The starting design is a 66-residue minibinder whose fourth helix lies against the strands of a probable chorismate pyruvate-lyase from Aliivibrio fischeri. Its C-terminal residue reaches in among polar and nonpolar groups, while the other helices and a loop touch the surrounding surface. All structures here are computed, so every effect on binding is a prediction, not a measurement.

Target: MSDINSWCASVLKRVQWQEADTFECSNDLQRYWLLGLDSLSRRLEQHCNVLSVSVLDNTHVNPDKLTVEEEALLSGEVCLRRKVILKGDQQSWVYGRTLIPLSSLQDQPHDLTRQGHTPLGITVFSAQSAHRDKLQVGTIMTERGELFARRSRLWMNNKPMLVAELFLPEAPIYSKEVES

Starting binder: DFKDYLKRKENLTDAEADRGIAAAYAYYRQHETLDVAEFRAELRRLGFSEDTITELLALVITLFFH

Predicted structure:
């Protein structure tokens, strides 16, 4: 019925991915939105009154259904694949896809520390200091114009997860912001 | 719609689903970082089942990690 999920998934599959450090941004907005290592959600909140999430899909995915690239970056567990739209003031800004190992959703994310409760392995970092690596960026031409996407790996309690974001046409990355 | 999804999957009333979603957003706004055990403990105190908390945790992970 709704084609937004199918359209976004198809678009994201066609992105030409590059390592972030080789991607040539055309302007400061692209550098800001594509190359930041801190929370995209917090950044989006700075540009709207209300940030909301519309969940499009949740599916359990066995590791053998992942791409070779995804499998190499994750831990070999069954993952939850969550697909969302991040909306700023009801405008669709980002299509987000997350692969989260199921064990990351449980109380005990690290069996090695359950006896001693070592603080180093369970210290919670801020969203701005979350461990993000493997940042890749890319573009894809669509009937709505050229869109940008990014993907990266994040770490929570020594468990990897993968995120991908497609910046939809109404997103701030495409606006000509005149802030003077 | 996440609320409709959550209601059907976890067999929640409209009010229960609204309360859970509000608690998840409140946690996200009140905390710089996500502590899974802390999040689960808080929602247990509010009376949610572990399965419902797992769904709400996935929402909070979306907010924290994009």
């Amino acid at each position: 019925m709704s084609d937004i999920n199918s359209w976004c998934a198809s678009v994201l599959k066609r992105v030409q991915w590059q390592e972030a450090d080789t991607f040539e941004c055309s302007n400061d907005l692209q550098r800001y939105w594509l190359l930041g290592l801190d929370s995209l959600s917090r950044r989006l909140e700075q540009h709207c009154n209300v940030l909301s999430v519309s969940v499009l899909d949740n599916t359990h995915v066995n590791p053998d259904k992942l791409t070779v690239e995804e499998e190499a970056l994750l831990s070999g567990e069954v993952c939850l694949r969550r697909k969302v739209i991040l909306k700023g003031d009801q405008q669709s800004w980002v299509y987000g896809r997350t692969l989260i190992p199921l064990s990351s959703l449980q109380d005990q994310p690290h069996d090695l520390t359950r006896q001693g409760h070592t603080p180093l392995g369970i210290t919670v970092f801020s969203a701005q200091s979350a461990h993000r690596d493997k940042l890749q960026v890319g573009t894809i031409m669509t009937e709505r114009g050229e869109l940008f996407a990014r993907r990266s790996r994040l770490w929570m309690n020594n468990k990897p997860m993968l995120v991908a974001e497609l910046f939809l046409p109404e997103a701030p990355i495409y606006s000509k912001e005149v802030e003077s | 719609d996440f609320k409709d999804y959550l209601k059907r999957k976890e067999n929640l009333t409209d009010a229960e689903a609204d309360r859970g979603i509000a608690a998840a957003y409140a946690y996200y706004r009140q905390h710089e970082t996500l502590d899974v055990a802390e999040f689960r403990a808080e929602l247990r105190r509010l009376g949610f089942s572990e399965d419902t908390i797992t769904e709400l945790l996935a929402l909070v992970i979306t907010l924290f990690f994009h």

The first trial pairs Y25R with H66L, and the predicted effect is positive. On binder helix 2, arginine hydrogen-bonds to the backbone of target L51, which tyrosine only grazed. Leucine keeps histidine's packing against target L86, G96, V163 and E165 but gives up its hydrogen bonds. Neither substitution can be credited alone, and both enter the incumbent, the best design so far and the basis of each new trial.

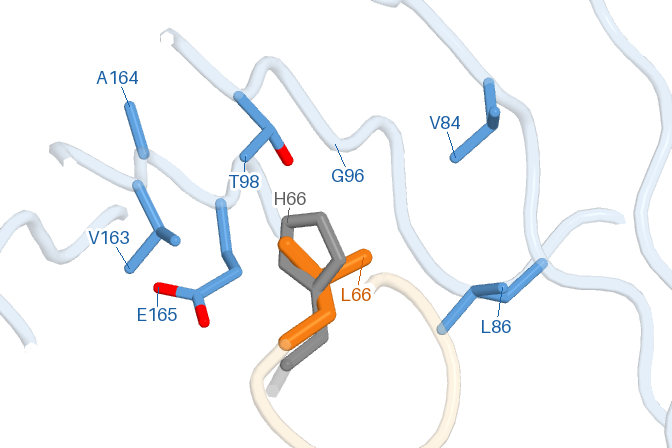
H66L, with the old side chain gray, the new one orange and target residues, including L86, T98 and E165, blue. Each close-up shows one of several predicted models, with close polar atoms joined by dashes; the discussion ignores those that don't recur across predictions.

R40T, F64N and L66K together bring a predicted loss. Lysine forms a salt bridge with target E165, and asparagine hydrogen-bonds to target R42. The short threonine, however, loses arginine's salt bridge to target D107 and its bond to the L105 backbone. The binder shifts, and the new polar contacts apparently fail to compensate.

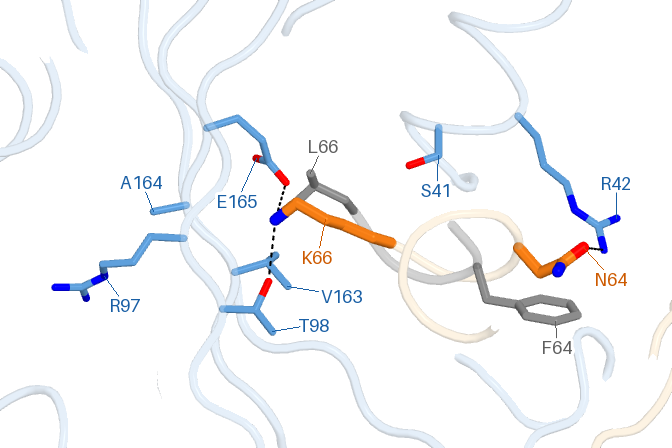
L66K and F64N near target R42, T98 and E165.

With F64M and L66H, the binder is predicted to bind more tightly. Methionine retains a backbone hydrogen bond to target S39. The restored histidine bonds to target T98 and E165 through its ring, and to L40, R132 and R150 through its backbone. This network plausibly helps, although methionine may contribute too. Both substitutions are kept.

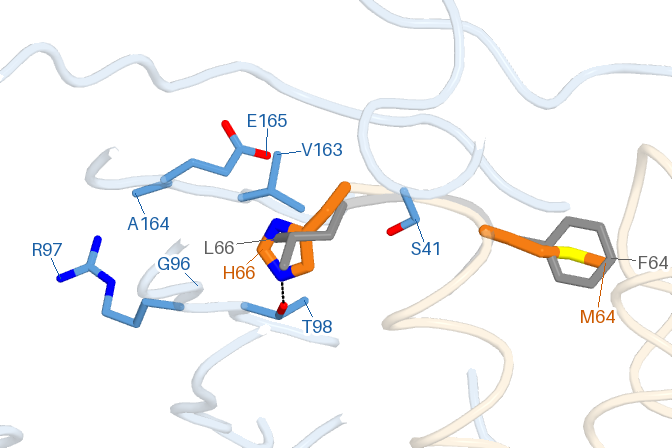
L66H and F64M with target S41, T98, V163 and E165.

The predicted effect of T33S, T62I and F65V is negative. Serine gains a hydrogen bond to target Q128, and isoleucine adds contact with target R82. Valine reaches target T98 but loses the phenylalanine's contacts with A130 and M156, suggesting that a small branched side chain covers this nonpolar patch less well.

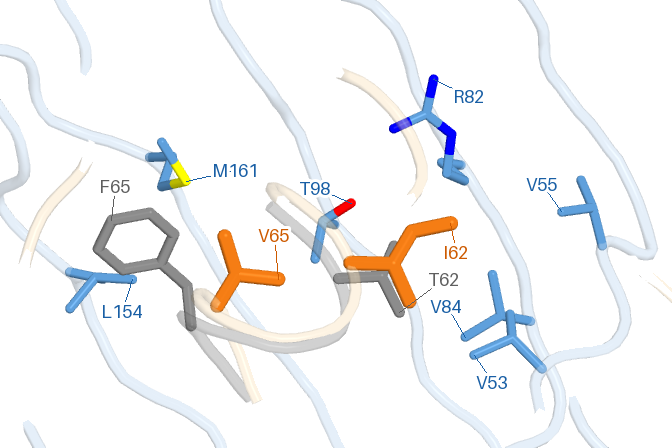
F65V and T62I among target V53, V84, L154 and M161.

T54V with L63T gives a large predicted loss. Valine settles against target L105, but threonine at 63 gives up leucine's packing on target V53 and its backbone bond to S39. The binder moves, so the leucine may help seat helix 4.

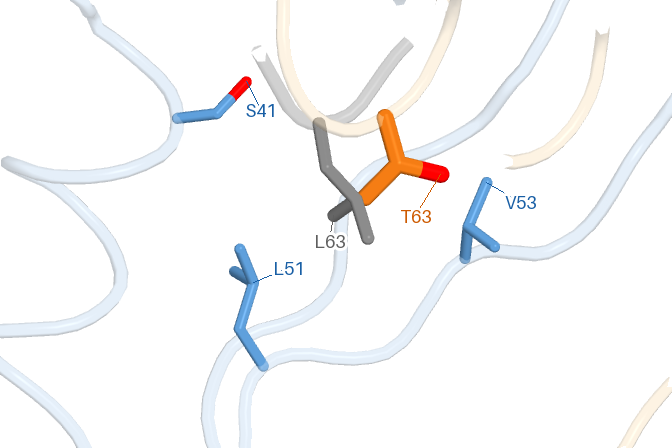
L63T beside target S41, L51 and V53.

For G20A and L59F, the predicted effect is probably negative. Binder position 20 makes no consistent target contact either way, and phenylalanine meets target V53 just as leucine does. These local contacts explain little, though elsewhere binder R40 loses its salt bridge to target D107.

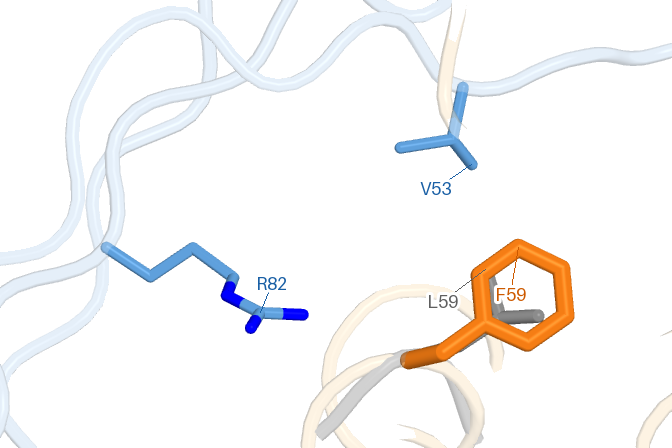
L59F with target V53 and R82.

A binder carrying R25L, F65I and H66I is predicted to bind much more weakly. Leucine cannot make arginine's bond to the target L51 backbone. Both isoleucines find packing partners, but position 65 leaves target A130 and M156, and position 66 loses its hydrogen bonds to target T98, E165, R132 and R150. The binder is displaced, and nonpolar contact seems an inadequate replacement.

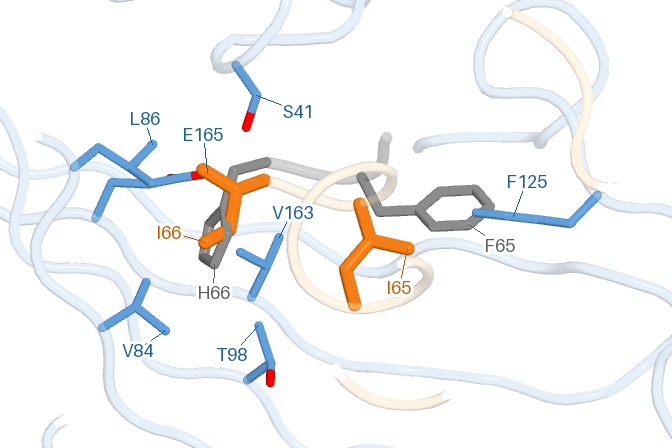
H66I and F65I near target T98, F125, V163 and E165.

Combining L63Q and F65V also produces a large predicted loss. The polar glutamine no longer rests on target V53, and valine again relinquishes target A130 and M156 despite finding F125 and V163. Disturbing two neighboring hydrophobic contacts is a likely cause.

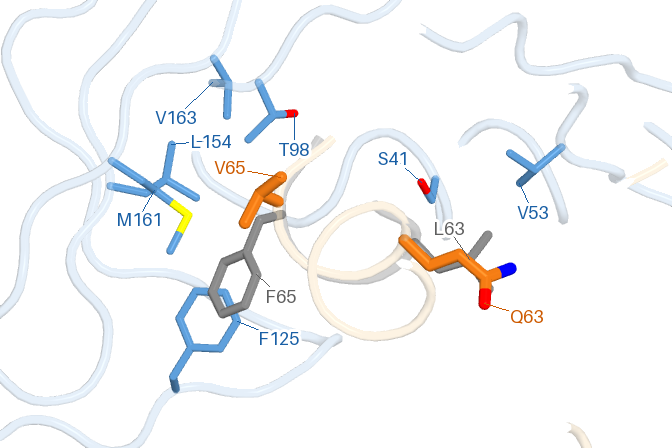
F65V and L63Q with target V53, F125, L154 and M161.

A37Y and H66Y leave predicted binding about unchanged. On binder helix 3, Y37 reaches target D111 and R114. Tyrosine at 66 preserves the backbone bonds and the hydrogen bond to target T98, but not the one to E165. Gains and losses may cancel, and the incumbent stays.

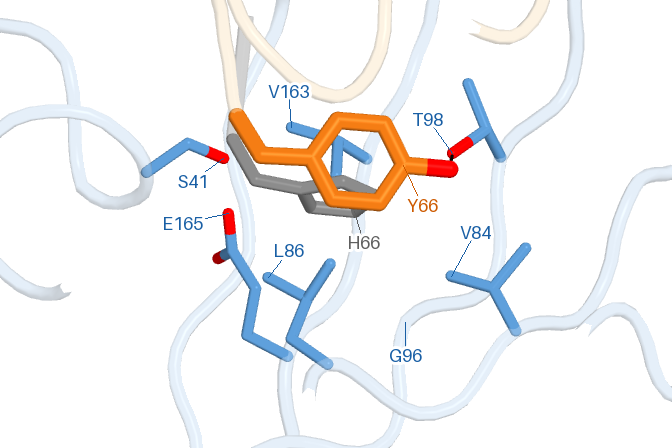
H66Y among target V84, G96, T98 and E165.

E55Y and M64Y have a strongly negative predicted effect. Replacing glutamate removes a salt bridge to target R82 and leaves position 55 without a lasting partner. Position 64 loses its backbone bond to target S39, and its ring only brushes the surface. The binder changes position, with neither tyrosine appearing to repay what is lost.

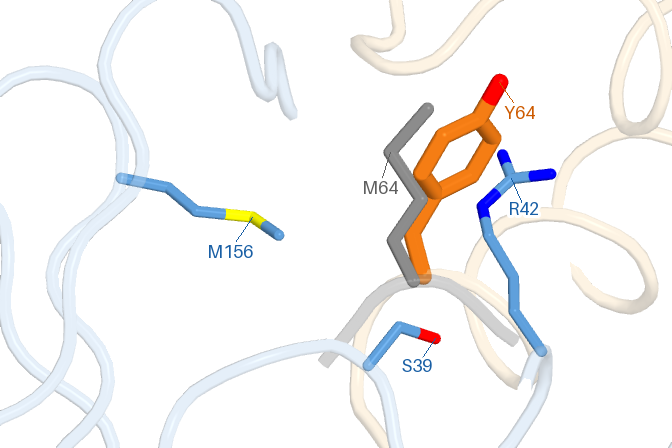
M64Y near target S39, R42 and M156.

R25E, A58L and T62I yield a slight predicted gain. Glutamate abandons the bond to target L51. Where alanine touched only target R82, leucine also reaches L80 and L105. Isoleucine keeps target V84, exchanges V53 for R82 and adds a backbone bond to S41. Fuller nonpolar packing along helix 4 may account for the gain, though T62I also appeared in an earlier losing combination. All three substitutions join the incumbent.

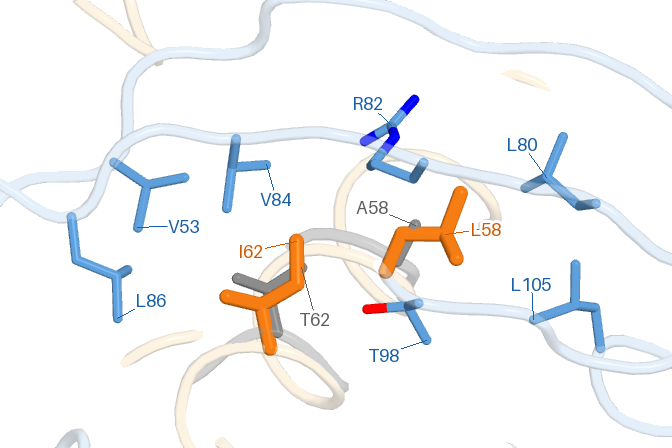
T62I and A58L against target L80, R82, V84 and L105.

A large predicted loss follows F2V, E55D and L63H. Aspartate preserves the salt bridge to target R82, but on binder helix 1, valine loses the backbone pairing with target V53 and most of the contact with V55. Histidine at 63 does touch target V53, so that contact alone evidently does not secure the interface.

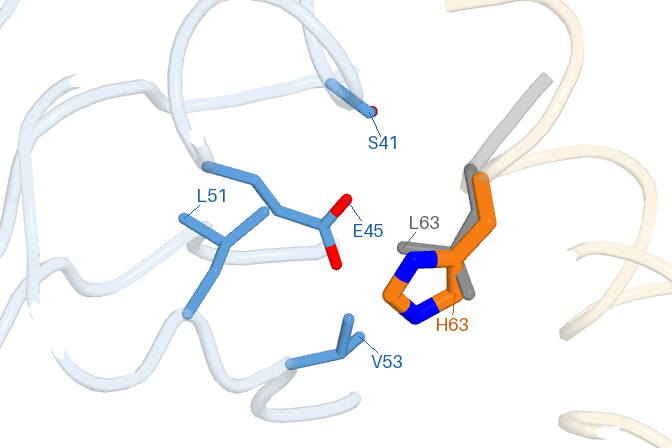
L63H beside target S41, E45, L51 and V53.

The variant with E55Y, I62L and L63I is predicted to bind far more weakly. Tyrosine removes the charge that paired with target R82, while the other substitutions alter side-chain branching. The binder cannot be placed reliably, so there are no new contacts to explain the result.

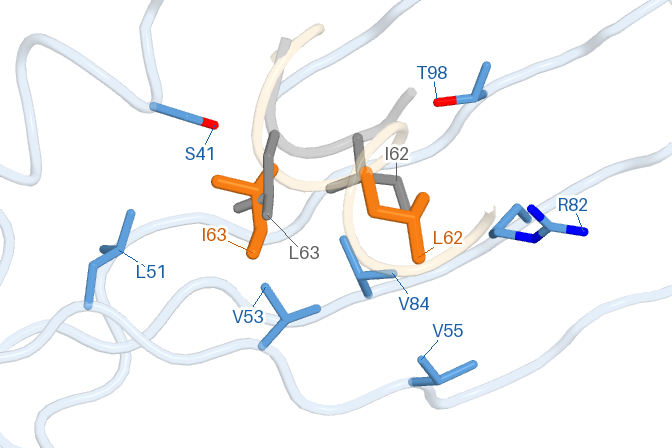
I62L and L63I with target S41, V53, R82 and V84.

E25R with H31N is essentially neutral for predicted binding. Arginine recovers the bond to the target L51 backbone, and asparagine keeps histidine's backbone bond to target R42. This suggests that the contact at position 25 matters little in this setting. Neither substitution is adopted.

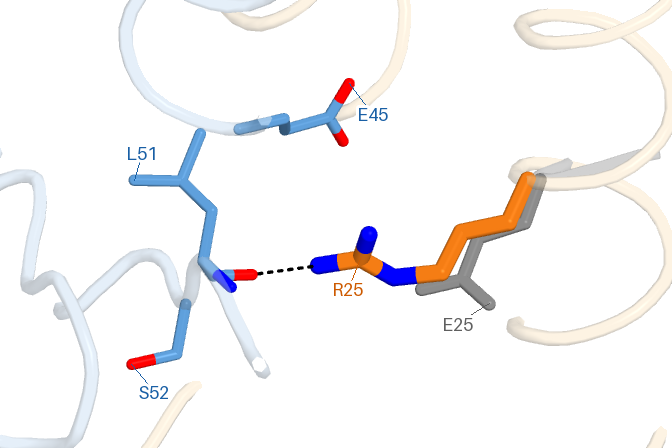
E25R near target E45, L51 and S52.

Together, Y5I, Y28D and F65M cause a large predicted loss. Isoleucine stays on target V55 but cannot hydrogen-bond to R82. Aspartate forfeits tyrosine's packing and hydrogen bonds with target R42 and E45, and its charge may be unwelcome near that glutamate. Methionine retains much of phenylalanine's packing, which hints that the lost tyrosines carry part of the cost.

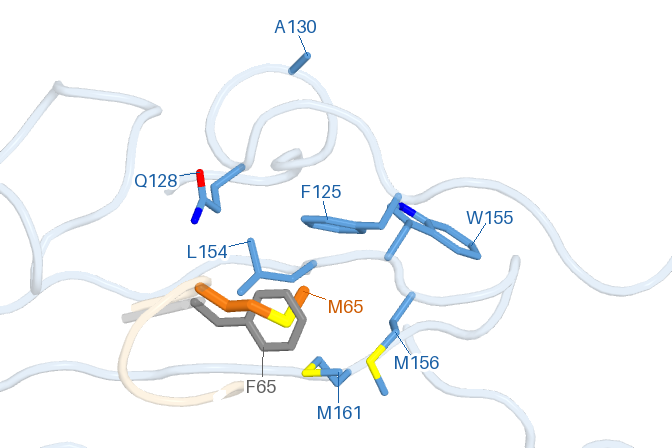
F65M among target F125, L154, M156 and M161.

With Y28G, M64Q and H66W, the binder is predicted to bind more weakly. Glycine loses the hold on target R42 and E45, and the backbone bond at position 64 moves from target S39 to R42. Tryptophan packs broadly and still hydrogen-bonds to target E165, but no longer to T98 or R150. Its bulk apparently does not offset these losses, and the incumbent is retained.

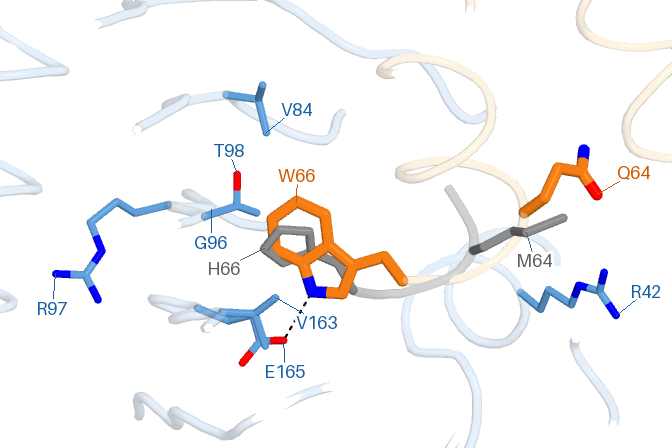
H66W and M64Q with target R42, V84, T98 and E165.

The best design overall differs from the start by Y25E, A58L, T62I and F64M, and is predicted to bind far more tightly, with a confidently modeled interface.

Final binder: DFKDYLKRKENLTDAEADRGIAAAEAYYRQHETLDVAEFRAELRRLGFSEDTITELLLLVIILMFH

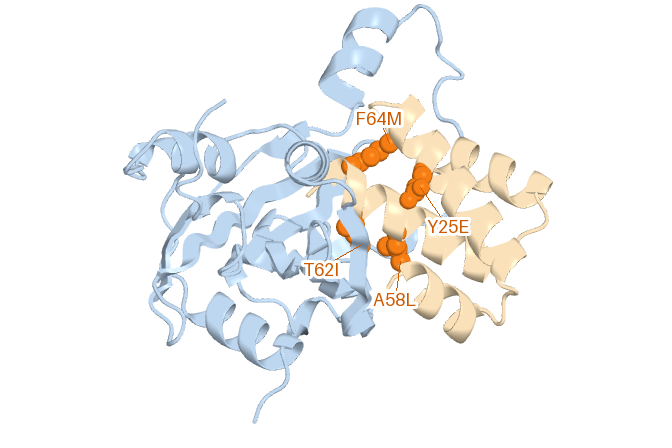
The final complex, with the target pale blue, the binder pale orange and the side chains of Y25E, A58L, T62I and F64M as orange spheres.

The predictions favor a binder whose fourth helix presents nonpolar side chains to the target's strands: L58 against target L80, R82 and nearby L105, I62 against target R82 and V84, and F65 across target A130, L154, M156 and M161. Every trial replacing binder L63 or F65 brings a predicted loss, although each also changes something else. At position 66, histidine combines packing with hydrogen bonds to target T98 and E165, while leucine and tyrosine are tolerated in some combinations.

Around this core, the favored designs keep binder F2 and Y5 on target V55, binder Y28 on target R42 and E45, an acidic residue at binder 55 facing target R82, and the helix 3 arginines near target D107. Binder position 25 accepts either charge. The predictions argue against stripping away these aromatic and charged contacts, shrinking F65 or making L63 polar, even when new contacts appear elsewhere.